# Design review: a minibinder for a fungal peroxiredoxin

The target is a thioredoxin-dependent peroxiredoxin from Ceratobasidiaceae, a member of an enzyme family that reduces peroxides.

Target sequence: MSGPKGLVGQAAPAVTLASATGEQFELDPATAGRPTIIFFFPAAGTYGCTKEVCSFRDALSSNELYKTHNVQIVGISGDAVAKQKAFVDTQGLSYPMLCDTEGEARKKYQVGKGLLGLSEARVTFCVDKEGVVRNVFDSVLQFTAHEKAVTKWLATLPKPGPAAEPDAPAEPVEEPTPAA

Starting binder, 93 residues: MKTLELIINGKQKIKIINDSLFEILKGYKEEMEAIIQKNEEFALIEIAEFIADKNEDMELKDAKAEGNKLILIFEDDGEEVEITLELLEKEEQ

A model of the two together, with the target as the first chain:
């Protein structure tokens, strides 16, 4: 119950972090209007992280469920912009990769140390289009399992376009218009 | 129990303790060393990740961290397989 899985049923925290481009990226799942996959990984360029980021890259291009739901994917690690950019460039990643150098996102998402206490954890959050965390996949040592778990979760969502829901979904709350 | 040592840097190594996969892991020694030497801070996790990736037919049942050790418990064809990874200081050369 403690840690990342304690967020299930809660609003996914918003954060603003530098991306691999050096520009600030506002991650705010509550305003995205589409499912958001947020995956935390230990370190850019490591063996498992490389396999993980490529699996999501490939799923975005070839997995129809990601296309059907217009999934947003965001990767997060504690790496500095230069290291994250090299990782993005080397692996040809097409989605935002954020630099949580101060640990703000990991604190808000309760992502702590890995199983060893020696590194950051590997955790993937499945956030619905309303911005609520619906599933959390802790780091097990199987990198492709994170993408497969996301695919499995997406398959449980109501299909966009079919009027198959027994009750009409509640209309979305009014678009947030945050006052500065 | 058989042990395999991986060199991280001039000060640190990882000791892998396992019998049933020893010859397989020994065959990957150079690849594993190359992996951990690129990202020394994460060496234990990287080796654990590599081992799981190369042995997908085994199911990870549990993992425990005890100080400088990571203990992985897999199930392979109904049999428990335990792999211990220890982060150690190298002895003086």
């Amino acid at each position: 119950m403690s840690g990342p899985k304690g967020l299930v049923g809660q609003a996914a925290p918003a954060v603003t972090l530098a991306s691999a481009t050096g520009e600030q990226f506002e991650l705010d799942p509550a305003t995205a209007g589409r499912p958001t996959i947020i995956f935390f990984f230990p370190a850019a360029g490591t063996y498992g992280c490389t396999k993980e980021v490529c699996s999501f890259r490939d799923a975005l291009s070839s997995n129809e469920l990601y296309k059907t739901h217009n999934v947003q994917i965001v990767g997060i690690s504690g790496d500095a912009v230069a290291k994250q950019k090299a990782f993005v460039d080397t692996q040809g990643l097409s989605y935002p990769m954020l630099c949580d150098t101060e640990g703000e996102a990991r604190k808000k998402y309760q992502v702590g140390k890995g199983l060893l206490g020696l590194s950051e954890a590997r955790v993937t959050f499945c956030v619905d289009k309303e911005g609520v965390v619906r599933n959390v996949f802790d780091s097990v040592l199987q990198f492709t399992a994170h993408e497969k778990a996301v695919t499995k979760w997406l398959a449980t969502l109501p299909k966009p376009g079919p009027a198959a829901e027994p009750d009409a979904p509640a209309e979305p709350v009014e678009e947030p218009t945050p006052a500065a | 129990m058989k042990t395999l040592e991986l060199i991280i840097n001039g000060k640190q190594k990882i000791k892998i303790i396992n019998d049933s996969l020893f010859e397989i892991l020994k065959g990957y020694k150079e690849e594993m060393e190359a992996i951990i030497q690129k990202n020394e801070e994460f060496a234990l996790i990287e080796i654990a990740e590599f081992i799981a990736d190369k042995n997908e037919d085994m199911e990870l049942k549990d993992a425990k961290a005890e100080g400088n050790k990571l203990i992985l418990i897999f199930e392979d064809d109904g049999e428990e397989v335990e792999i211990t990874l220890e982060l150690l200081e190298k002895e003086e050369q």

The site centers on the target's loop from Pro42 to Thr46 and the helix that follows, which carries Tyr47, Gly48 and Lys51. Nearby lie the target's Lys83 and Arg122 and two largely hydrophobic stretches, Leu115 to Ser119 and Val140 to Phe143. The binder faces this surface with two helices, the loop between them and two strands.

Every structure and binding outcome here comes from prediction, and nothing is measured. Each variant edits the baseline, the best binder so far, and is compared with it.

## 1. Isoleucine 45 to leucine, alanine 65 to glycine

Carrying these edits, the binder is predicted to attach more firmly. In its second helix, Leu45 keeps isoleucine's contact with the target's Ser119 and also reaches Pro42, perhaps because leucine branches farther from the backbone. On the third strand, Gly65 gives up most of alanine's contact with the target's Leu116. The binder's Glu49 also gains a hydrogen bond to the target's Thr46. The edits cannot be credited separately, and both enter the baseline.

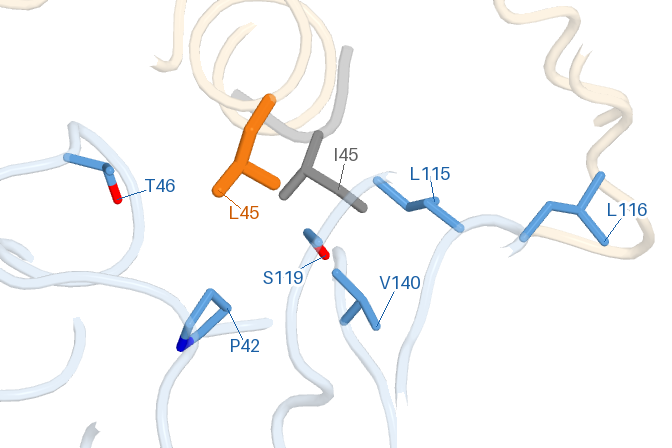
Isoleucine 45 to leucine, with the old side chain gray, the new one orange, and target residues including Pro42 and Ser119 blue. Throughout, dashed lines are the polar contacts of just the one model drawn; the description keeps to bonds found in a majority of the models.

## 2. Leucine 60 to isoleucine

Under this edit, the modeled interface becomes neither stronger nor weaker. On the third strand, Ile60 still rests against the target's Leu141 and adds Gln142. The binder's Glu49 gains contact with the target's Tyr47, while its Leu45 and Ala52 slip away from the target's Ser119 and Leu141, respectively. Gains and losses may cancel, and Leu60 stays.

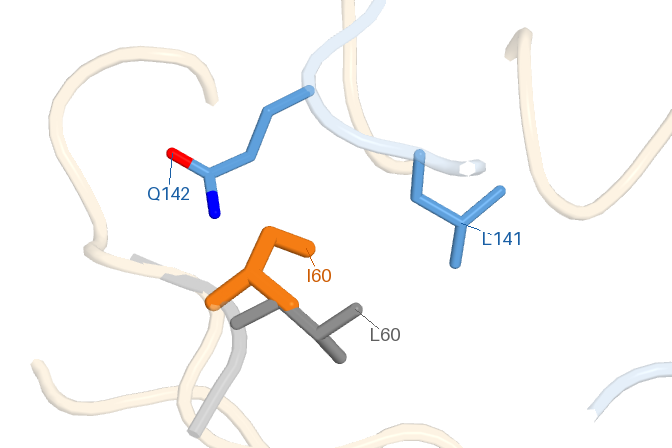
Leucine 60 to isoleucine beside the target's Leu141 and Gln142, with the old binder laid onto the new pose.

## 3. Asparagine 39 to serine, glutamate 49 to alanine

This pair appears in the model to impair binding. Loop position 39 only grazes the target with either residue. The binder's Glu49, however, forms a salt bridge with the target's Arg122, hydrogen bonds to Thr46 and the Gly48 backbone, and lies against Gly48 and Phe143. Alanine keeps only the Phe143 contact. Losing that polar network is the likelier cause, although the edits are not separated. Neither is kept.

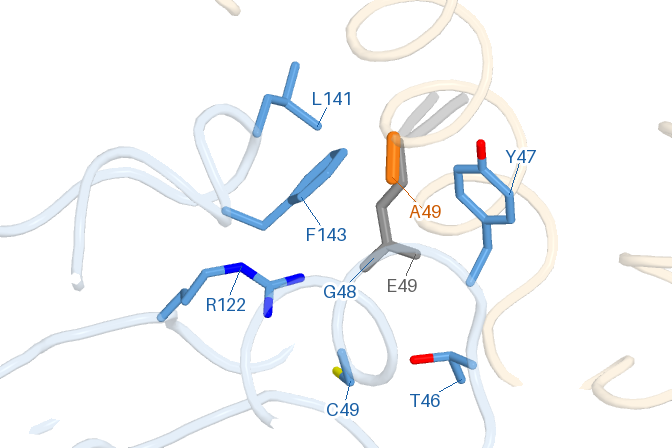
Glutamate 49 to alanine among the target's Thr46, Gly48, Arg122 and Phe143.

## 4. Phenylalanine 42 to tyrosine

Predicted binding strength for this variant is about level with the baseline. Either ring sits in the binder's loop against the target's Ala43 and Thr46, and the added hydroxyl finds no steady partner. The binder's Ala52 also loses contact with the target's Leu141. Phe42 remains.

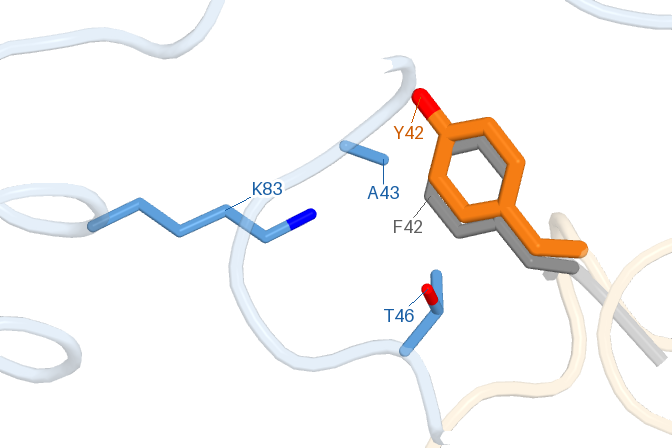
Phenylalanine 42 to tyrosine near the target's Ala43, Thr46 and Lys83.

## 5. Aspartate 53 to asparagine, alanine 63 to leucine

The predicted outcome is a loss of affinity. Asp53, in the binder's second helix, forms a salt bridge with the target's Lys51 and a hydrogen bond with Tyr47. Neutral asparagine loses both, bonding instead to the target's Thr144 and Leu141 backbone. On the third strand, Leu63 reaches the target's Leu115, Leu116 and Leu141, which alanine scarcely approaches. The binder's Glu49 also loses its bond to the target's Thr46. The new hydrophobic contacts seem not to make up for the disturbed polar ones, and both edits are dropped.

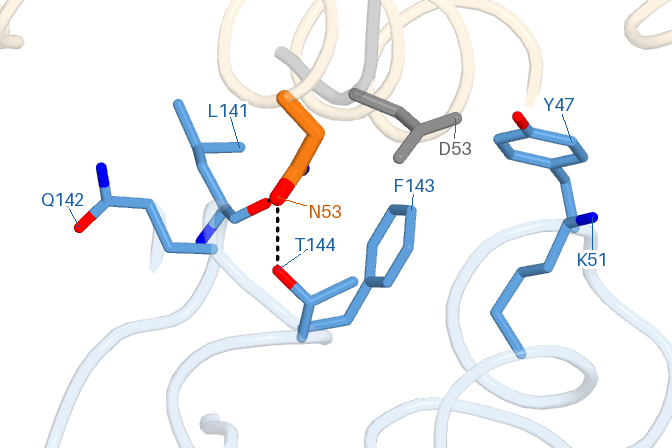
Aspartate 53 to asparagine among the target's Tyr47, Lys51, Leu141 and Thr144.

## 6. Glutamate 46 to asparagine

This edit is expected to help binding. Both residues, early in the second helix, lie against the target's Thr46 and hydrogen bond to the Tyr47 backbone, so this position evidently needs no charge. The binder's Glu49 now also meets the target's Tyr47 and bonds to its backbone, while Leu45 leaves the target's Ser119. Variant 2 shows similar shifts without a gain, so they are an incomplete explanation. Removing a negative charge near the binder's Glu49 may contribute. Asn46 joins the baseline.

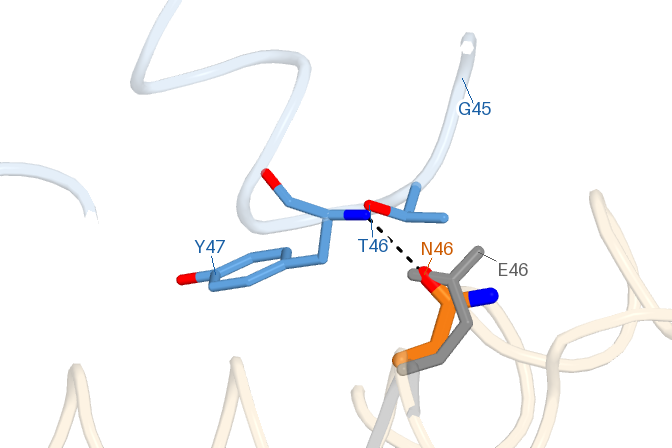
Glutamate 46 to asparagine beside the target's Gly45, Thr46 and Tyr47.

## 7. Glycine 65 to valine, glutamate 66 to tyrosine

With these edits, the binder is predicted to attach less firmly. On the third strand, Val65 meets the target's Leu115, where glycine only brushes Leu116 and Leu118. Position 66 has no lasting target contact with either residue. The contacts do not explain the loss, and neither edit is kept.

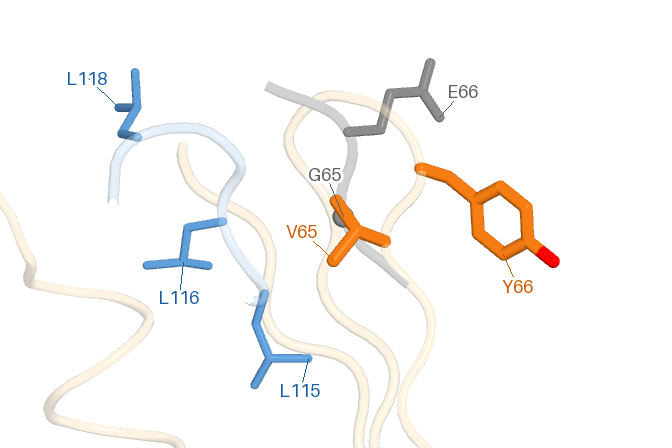
Glycine 65 to valine and glutamate 66 to tyrosine near the target's Leu115, Leu116 and Leu118.

## 8. Glutamate 49 to tryptophan, aspartate 53 to leucine

Under this pair, the modeled interface becomes much weaker. The variant has no reliable placement on the target, so its contacts cannot be read. The edits remove both carboxylates that pair with the target's Arg122 and Lys51, along with their hydrogen bonds. Hydrophobic side chains cannot supply those interactions, and tryptophan may also be too bulky. Both acidic residues stay.

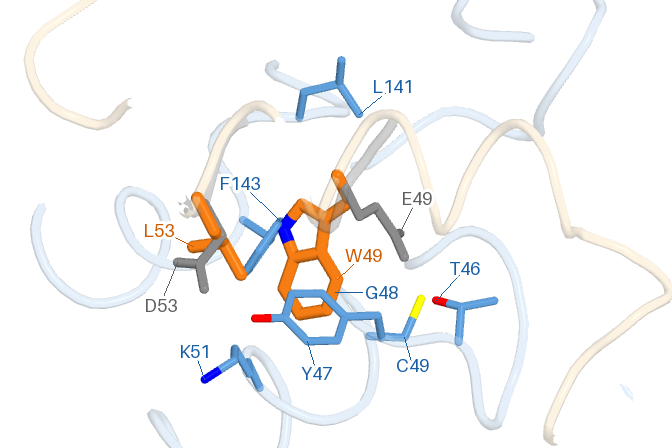
Glutamate 49 to tryptophan and aspartate 53 to leucine near the target's Tyr47, Lys51 and Phe143, with the variant laid onto the earlier design's pose.

## 9. Asparagine 39 to histidine

In the model, this edit impairs binding severely. The binder's Asn39 only skims the target's Ala44, Gly45 and Thr46, whereas histidine presses against Gly45 and hydrogen bonds to its backbone. These contacts do not account for the result, and they show that an extra hydrogen bond need not improve a design. Asn39 is retained.

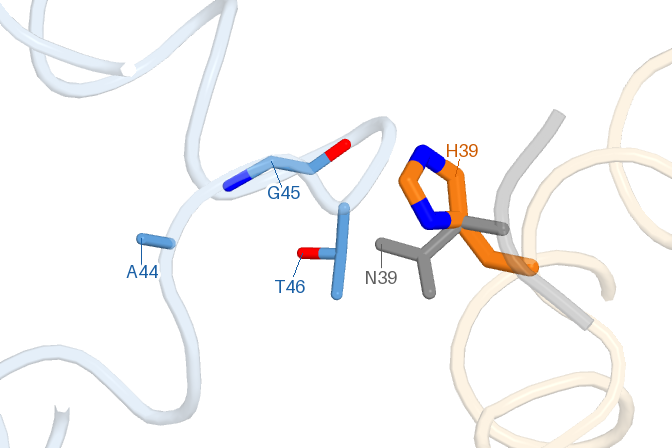
Asparagine 39 to histidine beside the target's Ala44, Gly45 and Thr46.

## 10. Isoleucine 35 to valine, glutamate 41 to asparagine

Computed binding strength is lower than for the baseline. In the first helix, Val35 still meets the target's Tyr47, though with a smaller side chain. In the loop, Asn41 loses glutamate's salt bridge to the target's Lys83 and finds no replacement. The lost charge pair is the more visible cause, but either edit could contribute. Both are discarded.

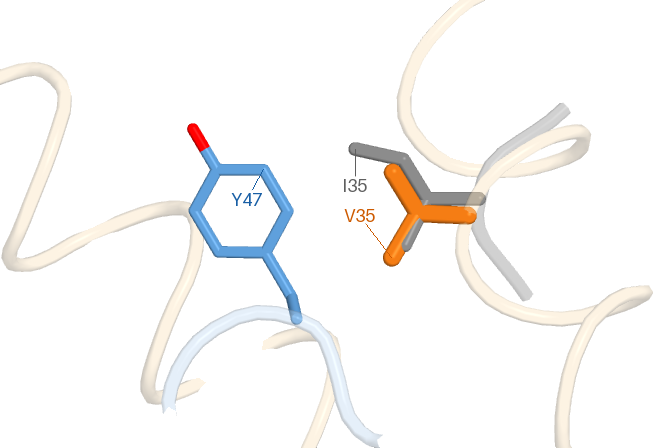
Isoleucine 35 to valine against the target's Tyr47.

## 11. Leucine 45 to serine

The prediction is a large loss of affinity. The binder's Leu45 rests on the target's Pro42, and with serine the complex has no dependable pose. A small polar side chain probably leaves this mostly nonpolar patch uncovered. Leu45 stays.

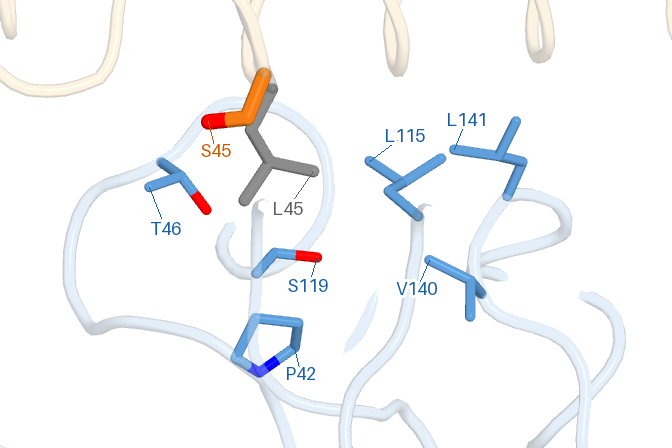
Leucine 45 to serine near the target's Pro42, Leu115, Val140 and Leu141.

## 12. Phenylalanine 42 to methionine

This edit is expected to hurt binding. Methionine touches the same target residues, Ala43 and Thr46, so the contacts alone give no reason. Since tyrosine is tolerated here, a flat, rigid ring may suit this surface better than a flexible chain. The baseline keeps Phe42.

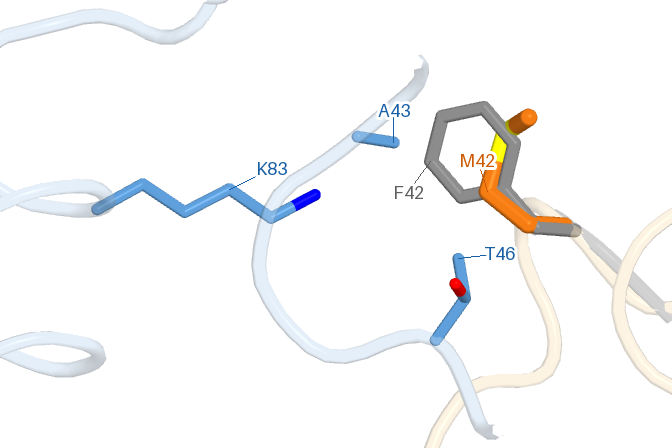
Phenylalanine 42 to methionine near the target's Ala43, Thr46 and Lys83.

## 13. Asparagine 46 to histidine, aspartate 53 to asparagine

Carrying these edits, the binder is predicted to attach far less firmly. No trustworthy pose emerges. Histidine may fit poorly where the binder's Asn46 bonds to the target's Tyr47 backbone, and Asn53 cannot form the salt bridge with the target's Lys51. Every variant lacking the binder's Asp53 fares worse, although each carries a second edit. Neither change is adopted.

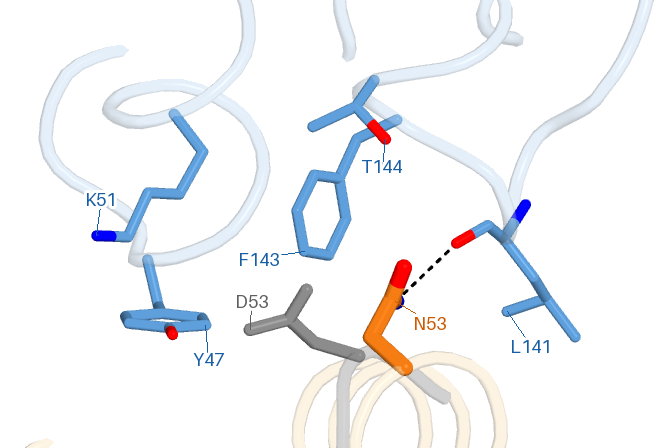
Aspartate 53 to asparagine near the target's Tyr47, Lys51 and Phe143.

## 14. Glutamate 41 to tyrosine

Under this edit, the predicted interface becomes much weaker. Tyrosine gives up the salt bridge to the target's Lys83 and makes no steady contact of its own, though the binder's Leu45 regains the target's Ser119. Together with variant 10, this suggests that the negative charge at binder position 41 matters. Glu41 stays.

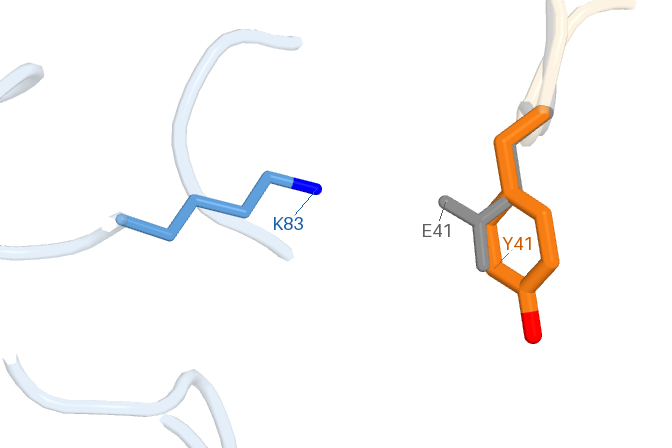
Glutamate 41 to tyrosine near the target's Lys83.

## 15. Phenylalanine 42 to histidine, alanine 52 to valine

This pair appears in the model to enhance binding. The binder's His42 keeps a flat ring against the target's Ala43 and Thr46. In the second helix, Val52 settles against the target's Leu141, which alanine only just reaches. Fuller hydrophobic packing is a plausible reason, but neither edit is tested alone. Both enter the baseline.

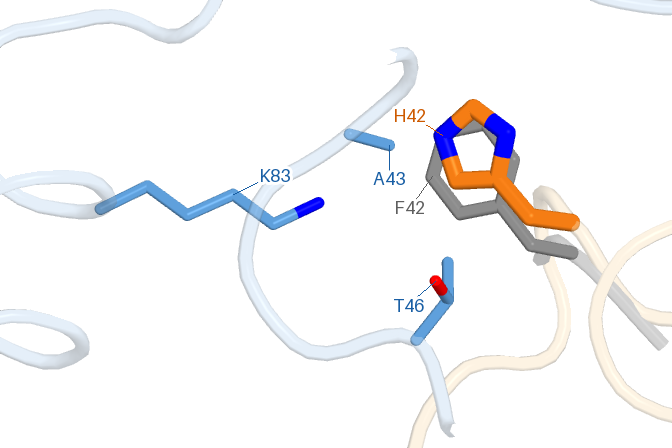
Phenylalanine 42 to histidine near the target's Ala43, Thr46 and Lys83.

## 16. Lysine 69 to asparagine

Predicted binding strength is about level with the baseline. This position on the fourth strand only grazes the target's Leu118 with either residue, so its charge seems to matter little. Lys69 remains.

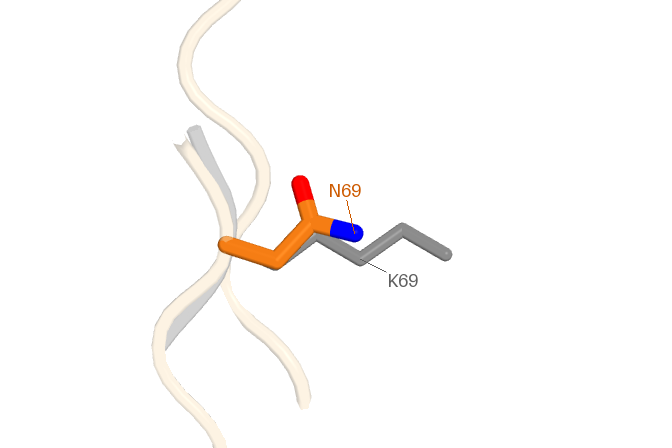
Lysine 69 to asparagine, with no target residue close enough to be drawn.

## The final design

The best design is variant 15, which differs from the start by His42, Leu45, Asn46, Val52 and Gly65. It is predicted to bind far better than the starting binder, and its interface is modeled with confidence.

Final sequence: MKTLELIINGKQKIKIINDSLFEILKGYKEEMEAIIQKNEEHALLNIAEFIVDKNEDMELKDAKGEGNKLILIFEDDGEEVEITLELLEKEEQ

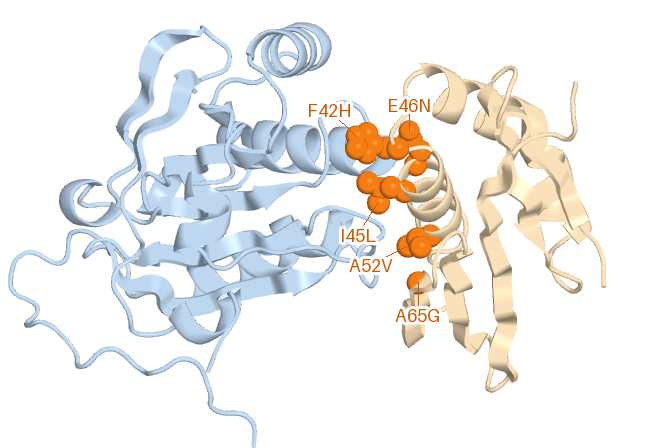
The whole final complex, with the target pale blue, the binder pale orange, and side chains that differ from the start as orange spheres.

## What this target wants

The predictions favor acidic binder residues facing the target's positive charges: Glu49 toward Arg122, Asp53 toward Lys51 and Glu41 toward Lys83. The binder's Glu49 and Asp53 also hydrogen bond around the target's Tyr47, though neither is edited alone. Glu41 is supported by a single edit, but its salt bridge is not among the final model's steady contacts. At binder position 46, neutral asparagine is preferred to glutamate for bonding to the target's backbone.

Around this polar center, the models favor aliphatic side chains. The binder's Leu45 covers the target's Pro42, its Ala48, Val52 and Leu60 gather around the target's Leu141, and its Leu70 meets the target's Leu115 and Leu118. The binder's Ile35 and Phe50 lie against the target's Tyr47, and position 42 seems to want a ring over the target's Ala43 and Thr46.

The predictions argue against neutralizing those three acidic residues, and against serine at binder position 45, methionine at 42 or histidine at 39. They also give no support to adding bulk along the third strand, where both variants that try it, each with a second edit, gain contacts yet lose predicted affinity.